Side-chain swaps in a minibinder against a Sphingobacterium DUF4166 protein

The target is a DUF4166 domain-containing protein from Sphingobacterium.

Target sequence: MANKTISPAQQRVRAAFKVGQAFLAPLHGLIKKGFAETARRKRSLPAGLALGYTLQVAIKHEAKGPVVDPSLVRLSDGSLPGVYMPELRRYADRIELTHDSDNAALFGEDDRLTLCAYQVDKGYAFVNEQIWQRREGKVIVPIPEGFRDDGFHLYLLVSNRNGLKYSRSNYLGYSTK

Starting binder: MKITITSKSGRKIEGVFDGPDPPDEAVIDYFLDKIQKVDDPLSERDYLQAAIAVYGRMMAARQ

Modelled complex:
């Protein structure tokens, strides 16, 4: 039955929402924590902030419709600094990020690093459960059996030890093998 | 679930969505249709901000 015509502007928003929400769904728990600081400051909600950024910044418009560009997605935001000179290394059963923790002005030596390995096509994201502090100069995310041939988009989040403050997440690249 | 959003023109738009397990898209579509009826003309940015607001409240309510 023919209802009211949906405007082209509304149609574009519905299409972008569909792909953006689907991209973020496996990351909901991480986003809830990672945007909590900014959400409190702005009197807003973490999921809305993450989706809003994704829809406004991370959508590419292709011939077949909108798609999310993982390199433009943010999983956290806040007041903490990231890390200096991050480098990724892929092993058979894990991915390791190293960074230069010796540089001056690191006022968060016990800040905690979270490395997120996101397999977009399967909708699975893995994070380190082991605590890695900024001063250690590395963080390792294990890759479960069954995913060790998969590629991952990698994001780094930094929080203070009590989890109340976050960095803006850093997209580190795509890891194959 | 009961969600109130504010349109571009400042009007409060209230909807009650009480389906047994509504998909996220259905709730968003419902509120975007309501806004289209109340505020005319609306830009893509206006629809975007409304969708973001509804989604944020929806996810917070689902804890």
């Amino acid at each position: 039955m023919a209802n009211k015509t949906i405007s082209p502007a509304q149609q574009r928003v519905r299409a972008a929402f569909k792909v953006g929400q689907a991209f973020l769904a496996p990351l909901h728990g991480l986003i809830k924590k990672g945007f909590a600081e900014t959400a409190r400051r702005k009197r807003s909600l973490p999921a809305g902030l993450a989706l809003g950024y994704t829809l406004q910044v991370a959508i590419k418009h292709e011939a077949k419709g909108p798609v999310v560009d993982p390199s433009l997605v943010r999983l956290s935001d806040g007041s903490l600094p990231g890390v200096y000179m991050p480098e990724l290394r892929r092993y058979a059963d894990r991915i390791e990020l190293t960074h230069d923790s010796d540089n001056a002005a690191l006022f968060g030596e016990d800040d905690r690093l979270t490395l997120c390995a996101y397999q977009v096509d399967k909708g699975y994201a893995f994070v380190n459960e082991q605590i890695w502090q900024r001063r250690e100069g590395k963080v390792i995310v294990p890759i479960p059996e069954g995913f060790r041939d998969d590629g991952f988009h990698l994001y780094l989040l930094v929080s203070n030890r009590n989890g109340l403050k976050y960095s803006r997440s850093n997209y580190l690249g795509y890891s194959t093998k | 679930m009961k969600i109130t959003i504010t349109s571009k023109s400042g009007r409060k738009i209230e909807g009650v969505f009480d389906g047994p397990d509504p998909p996220d898209e259905a709730v968003i579509d419902y509120f975007l249709d309501k806004i289209q009826k109340v505020d005319d003309p609306l830009s893509e940015r206006d629809y975007l901000q409304a969708a973001i607001a509804v989604y944020g409240r929806m996810m917070a309510a689902r804890q």

All structures and outcomes here are computed, not measured.

The first variant is I28L + I52L. Binder I28, in helix 1, rests on target F17, and I52, in helix 2, lies against target G48 and G52. The prediction is that the pair greatly weakens binding, so the starting design remains the current lead. No reliable pose emerges. Leucine branches farther from the backbone than isoleucine, so shape may matter at one or both sites.

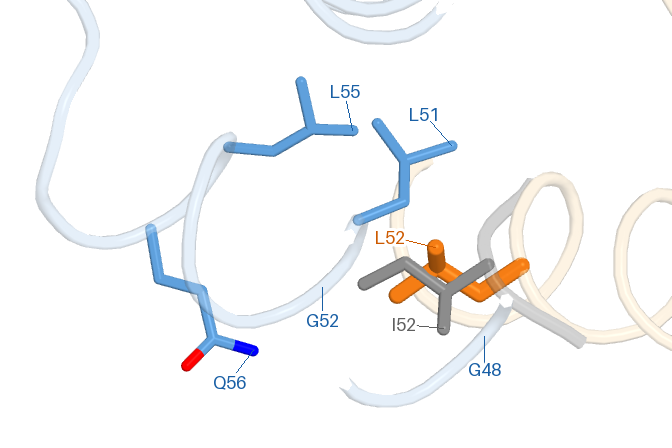
I52L near target G48, G52 and L55, with the old side chain gray, the new one orange and target residues blue. Throughout, dashed lines are the polar contacts of just the one model drawn; the text follows the consensus of the predictions, so the two can differ.

Next is K37E + E44R. Binder K37 has no steady contact, while E44 touches target A9 and forms a salt bridge with R12. Scored against the target, this variant shows a predicted gain in affinity and becomes the current lead. E37 only grazes target Q10, and R44 finds no steady partner. The pose shifts, moving binder D29's salt bridge from target R14 to K18 and bringing binder L32 onto target V13 and R14. Neither new side chain's contacts explain the gain.

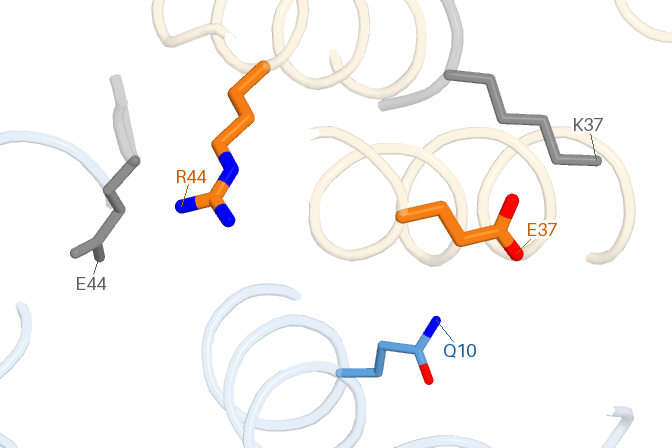
K37E + E44R near target Q10, with the old binder laid onto the new pose.

I28L + A60T changes the binder isoleucine on target F17 and a helix 2 alanine that brushes target L45. With these in place, predicted binding is far worse than the current lead's, and no convincing pose is found. I28L is common to both losses so far, which makes it a suspect, though it has not been tested alone.

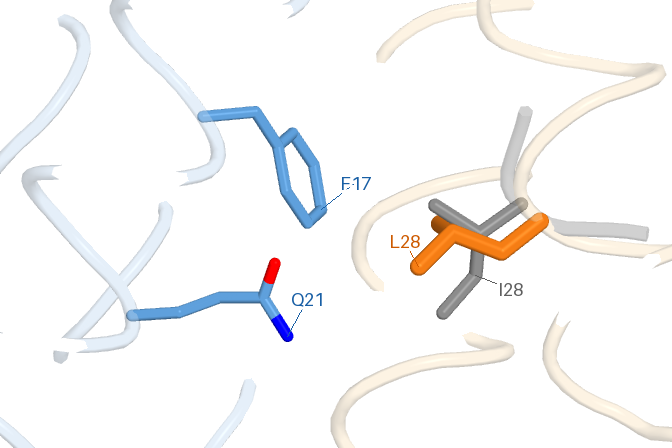
I28L beside target F17 and Q21.

L32R + Q36Y alters helix 1, where binder L32 covers target V13, R14 and F17, and Q36 touches target A9, Q10 and V13. The swaps leave predicted affinity about the same, and the current lead stays. R32 keeps leucine's partners, probably through its hydrocarbon stem, but brings positive charge close to target R14. Y36 retains target A9 and V13, and binder D29 loses its salt bridge. Gains and costs may cancel.

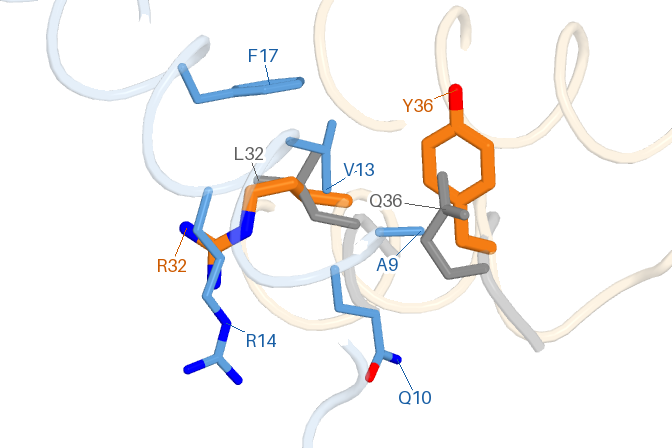
L32R + Q36Y against target A9, Q10, V13, R14 and F17.

L32K + R62Q replaces the same leucine and a helix 2 arginine that skims target K32. As a result, much of the predicted affinity is lost. The new lysine still lies on target V13, R14 and F17, but Q62 has no steady contact and binder D29's bridge to target K18 disappears. Charge alone is a poor explanation, since the variant with arginine at 32 holds up, and the contacts leave the size of the drop unexplained.

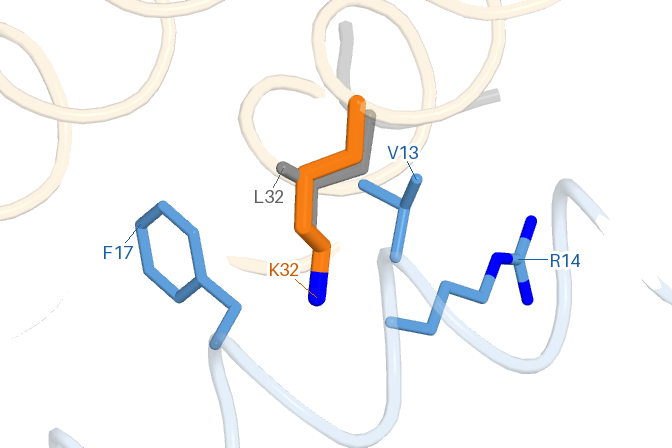
L32K against target V13, R14 and F17.

In I35L + A51F, binder I35 in helix 1 is barely in reach of target V13, and A51 in helix 2 sits against target F17. This sequence is predicted to bind far more loosely, with no dependable pose. A phenyl ring may not fit where a methyl group meets the target, though I35L could contribute.

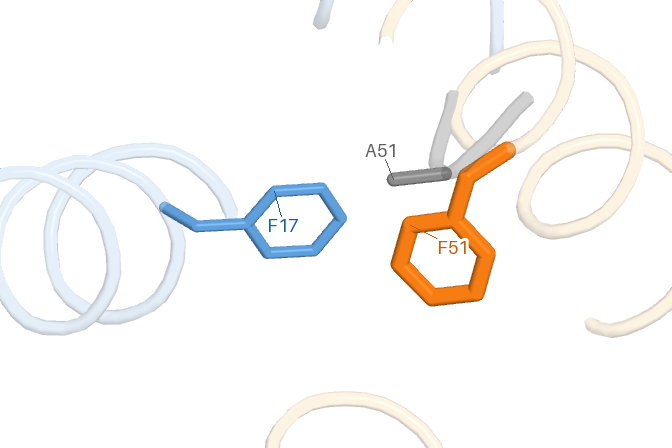
A51F beside target F17.

D29E + D33F changes acidic residues on helix 1. Binder D29 touches target R14 and pairs with K18, while D33 has a backbone hydrogen bond with target Q10 and a salt bridge to R14. The modelled effect is weaker binding, so the current lead stands. E29 takes over the R14 bridge, F33 rests on target K4, and binder L32 and Q36 lose target V13. The replacement bridge apparently does not make up for the lost contacts.

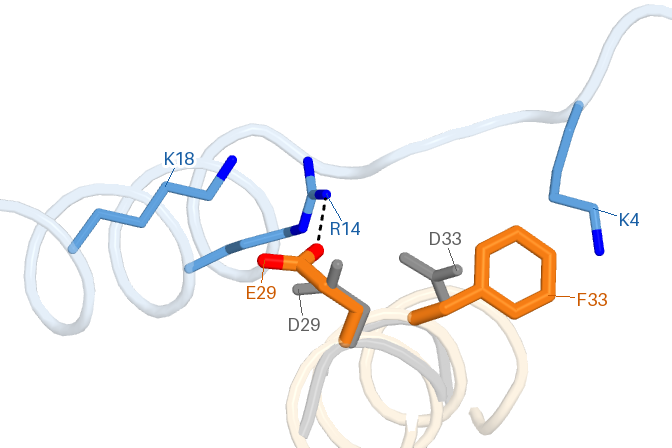
D29E + D33F near target K4, R14 and K18, with the old binder laid onto the new pose.

R44E + A51V reverts binder R44, which has no steady partner, and enlarges the alanine against target F17. The computed result is a large gain in affinity, making this the current lead, with K37E retained. E44 again bridges to target R12, and V51 reaches both target V13 and F17. The pose shifts, and binder D24 now lies on target F17 and hydrogen-bonds to Q21. Valine plausibly fills a small hydrophobic gap while glutamate restores a charge pair, but their shares cannot be separated.

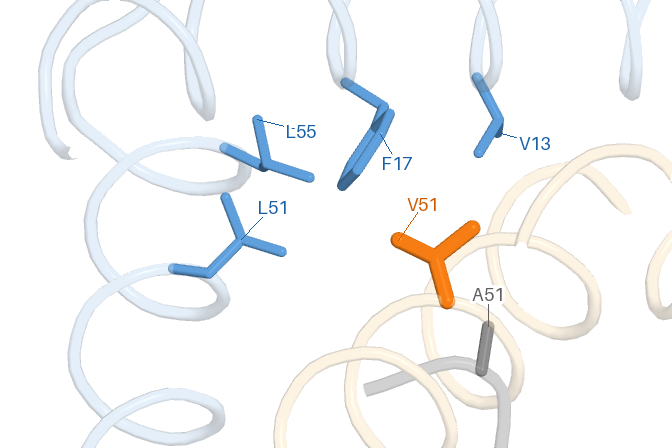
A51V among target V13, F17, L51 and L55.

D29I + Y55M replaces binder D29, now bridged to target R14, and helix 2's Y55, which spans target F17, Q21, A47 and L51. With both in place, the target is predicted to be held far less well than by the current lead. I29 touches R14 but cannot bond to its charged tip. M55 meets target F17, G48 and L51, and in a shifted pose binder D24 loses its contacts. Removing a polar partner and a broad ring could each be costly.

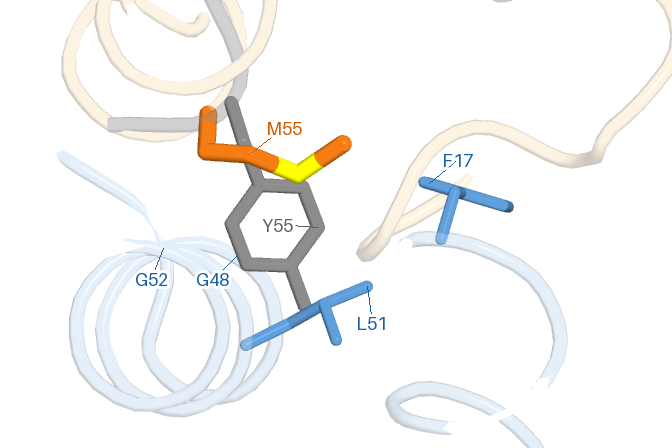
Y55M near target F17, G48, L51 and G52, with the old binder laid onto the new pose.

E44R + Y47F alters helix 2, where binder E44 pairs with target R12 and Y47 lies across target A9, Q10 and V13. The swaps severely compromise predicted affinity. Neither new residue keeps a steady contact, and the pose moves. Arginine could repel target R12, but E44R is also part of an earlier gain, so the cause may be the missing tyrosine hydroxyl or the different context with V51.

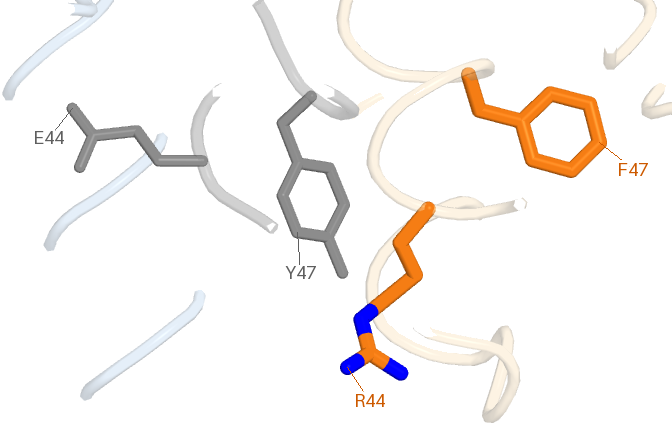
E44R + Y47F, with the old binder laid onto the new pose and no target residue close enough to draw.

G15A + V51L changes a binder strand 2 glycine with no steady contact and the valine on target V13 and F17. Predicted affinity falls steeply as a result. A15 makes no steady contact either, the new leucine keeps only F17, and binder D24 loses target F17 and Q21. Leucine may be too long here, although replacing a glycine could also strain the binder's fold.

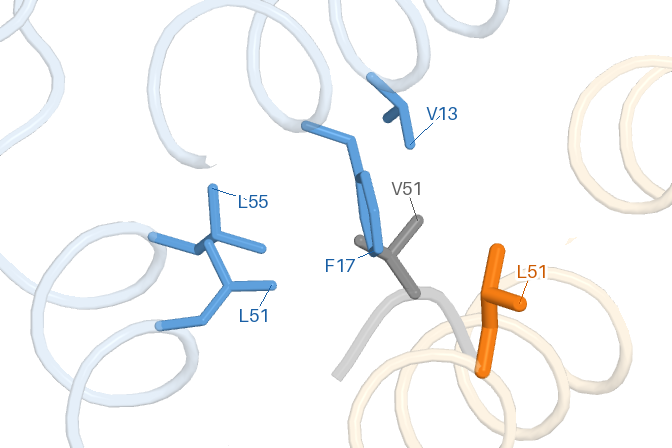
V51L among target V13, F17, L51 and L55.

D24P + D29N returns to helix 1. Binder D24 touches target F17 and hydrogen-bonds to Q21, and D29 bridges to target R14. This sequence is predicted to bind more tightly and becomes the current lead. P24 lies against F17 and Q21 without the hydrogen bond, N29 hydrogen-bonds to R14, and binder A60 settles onto target L45. Proline often suits the start of a helix and offers F17 a nonpolar surface, while asparagine may suffice for R14 because binder D33 still supplies a salt bridge.

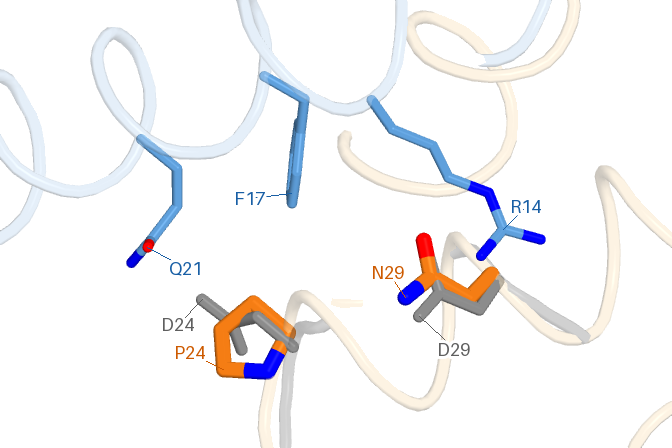
D24P + D29N against target R14, F17 and Q21.

I28N + D33N swaps the binder isoleucine on target F17 and that aspartate paired with target R14. Binding is expected to weaken greatly, and no reliable pose remains. A polar amide is a poor partner for a phenyl ring, and with position 29 already neutral, D33N removes the remaining charge partner of R14. Either could be responsible.

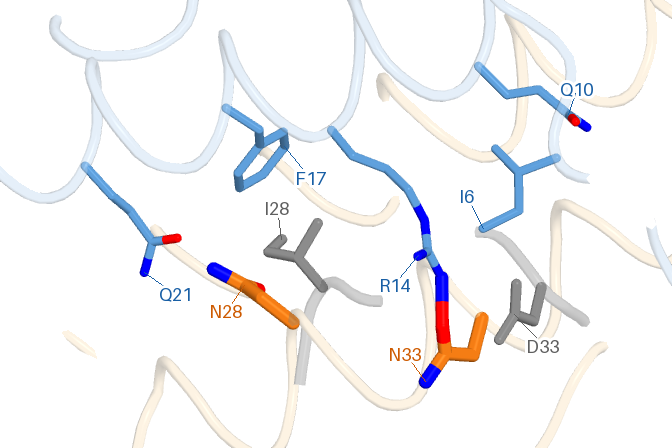
I28N + D33N near target Q10, R14, F17 and Q21.

L32Y + Y55M changes binder L32, now against target Q10, and the tyrosine spanning target F17, Q21, A47 and L51. Scored against the target, the variant shows a large predicted loss and no settled pose. Both variants carrying Y55M fare badly, suggesting the ring matters, though a bulky Y32 may also crowd the interface.

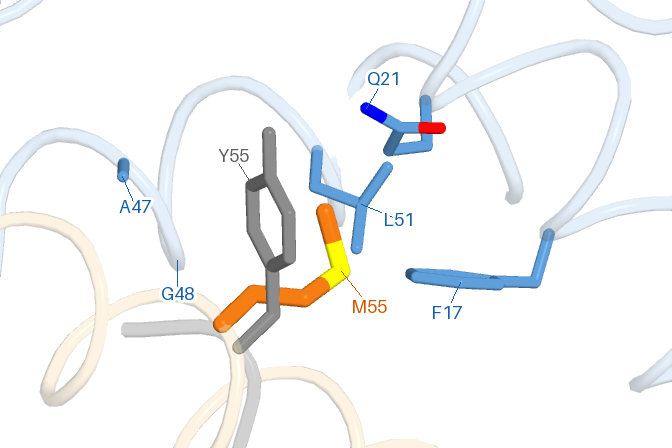
Y55M near target F17, Q21, A47 and L51, with the variant laid onto the earlier design's pose.

L32F + Y47H replaces the binder leucine on target Q10 and the tyrosine over target A9, Q10 and V13. With these in place, modelled binding is worse than the current lead's. F32 spreads over target Q10, V13 and R14, and H47 hydrogen-bonds to Q10 but loses A9. Binder Q36 also loses its hydrogen bond to the target S7 backbone. The larger residue at 32 may gain surface at the expense of neighboring polar contacts.

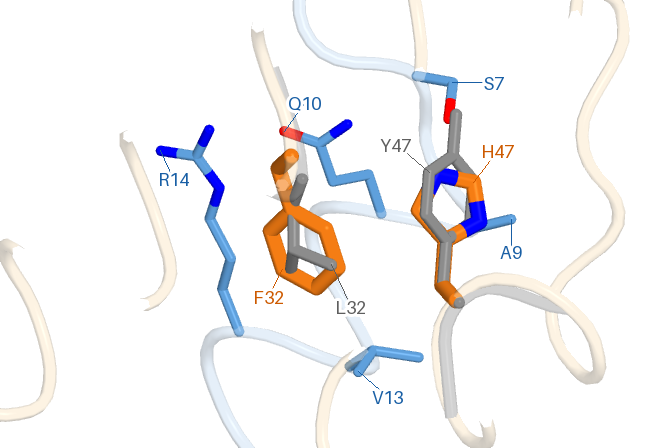
L32F + Y47H near target S7, A9, Q10, V13 and R14.

D33K + L48P changes the binder aspartate bridged to target R14 and a helix 2 leucine resting on target L55 and Q56. The swaps sharply cut predicted affinity, leaving no credible pose. Both are plausible causes, since lysine puts like charge beside R14 and proline within a helix disrupts its backbone hydrogen bonding.

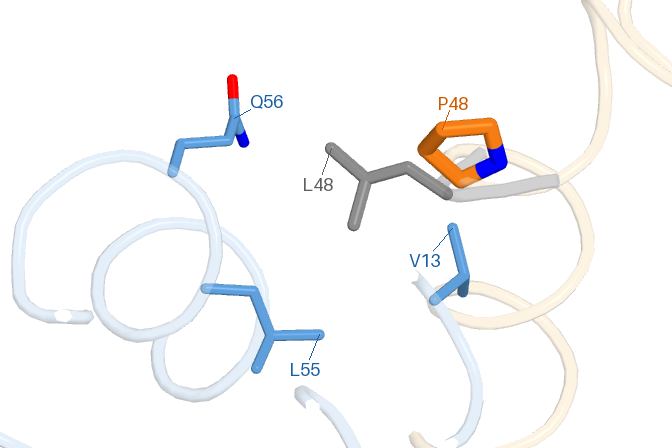
L48P near target V13, L55 and Q56, with the variant laid onto the earlier design's pose.

Y55F + G56H trims the hydroxyl from the binder ring on target F17, Q21, A47 and L51, and replaces a glycine that grazes target L45, A47 and G48. As a result, predicted affinity drops. F55 keeps all of tyrosine's partners, and H56 only brushes target S44 and L45, while binder I52 loses target G48. Added bulk at 56 may nudge helix 2, though the hydroxyl could matter too.

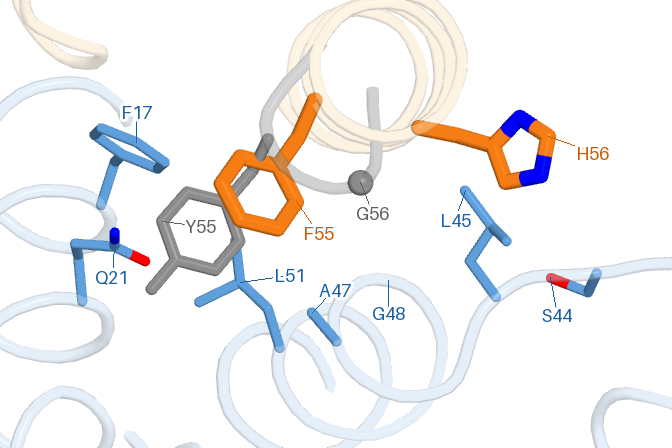
Y55F + G56H near target F17, Q21, S44, L45, A47 and L51.

V51L + G56K enlarges the binder valine on target V13 and F17 and the same glycine near target G48. This sequence is predicted to bind much more loosely and has no trustworthy pose. Each position has already been enlarged in a poorer variant, so crowding is a reasonable inference.

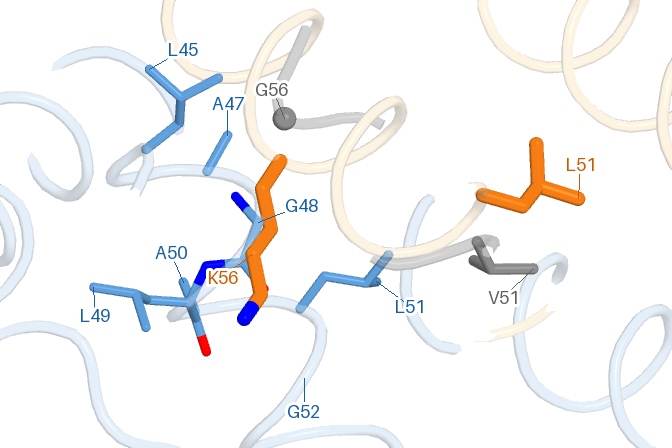
V51L + G56K near target L45, A47, G48, L51 and G52, with the variant laid onto the earlier design's pose.

E37K + V51W reverts binder E37, which has no steady contact, and again replaces the valine on target V13 and F17. The prediction is much weaker binding. K37 has no steady partner, and W51 touches target V13, R14 and F17, but binder P24 loses target Q21 and E25 loses target F17 and K18. Tryptophan probably wedges the start of helix 1 away, though the charge reversal may contribute.

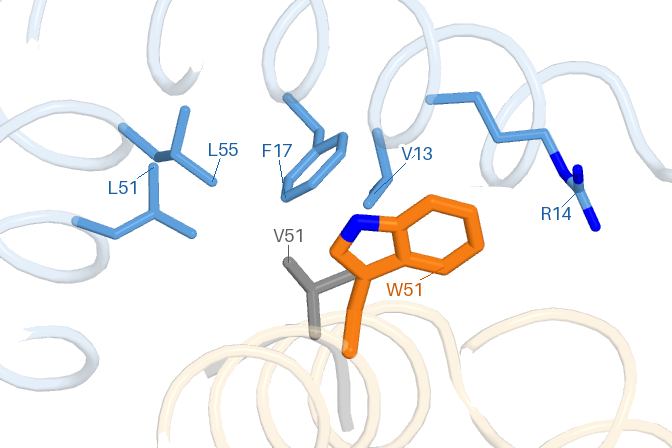
V51W among target V13, R14, F17, L51 and L55.

The best design overall is therefore the D24P + D29N variant, which carries D24P + D29N + K37E + A51V relative to the start. Its modelled interface is confident, and it is predicted to bind far better than the starting binder.

Final binder: MKITITSKSGRKIEGVFDGPDPPPEAVINYFLDKIQEVDDPLSERDYLQAVIAVYGRMMAARQ

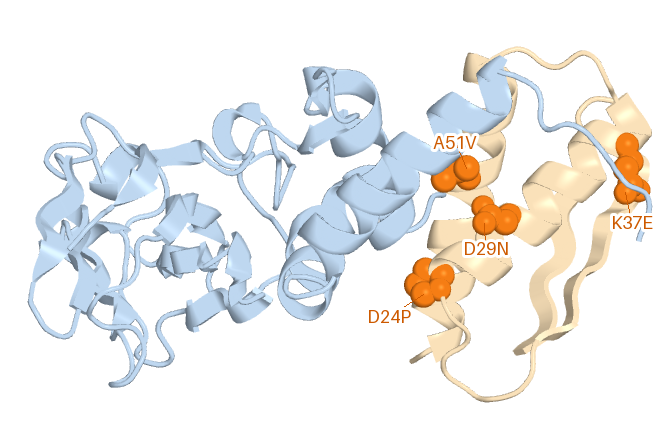
The final complex, with the target pale blue, the binder pale orange and side chains that differ from the start as orange spheres.

Because every variant combines swaps, preferences at single positions remain inferences. The predictions favor a close hydrophobic fit around target F17, supplied by binder P24, I28, V51 and Y55. Position 51 seems to need a small branched side chain, as every variant with leucine, phenylalanine or tryptophan there fares far worse. Along helix 2, they favor keeping Y47 over target A9, Q10 and V13, L48 on target L55, and I52 against target G48 and G52.

Around that patch, the predictions favor polar partners for the target's arginines: binder N29 and D33 for R14, and E44 for R12, although the evidence at 44 depends on context. Binder L32 and Q36 hold target Q10, and M59, A60 and Q63 meet the far end at target H28, L45 and K32. They argue against replacing I28, removing the ring at 55 or the acid at 33, adding bulk at 51 or 56, putting aromatics at 32, and placing proline within helix 2.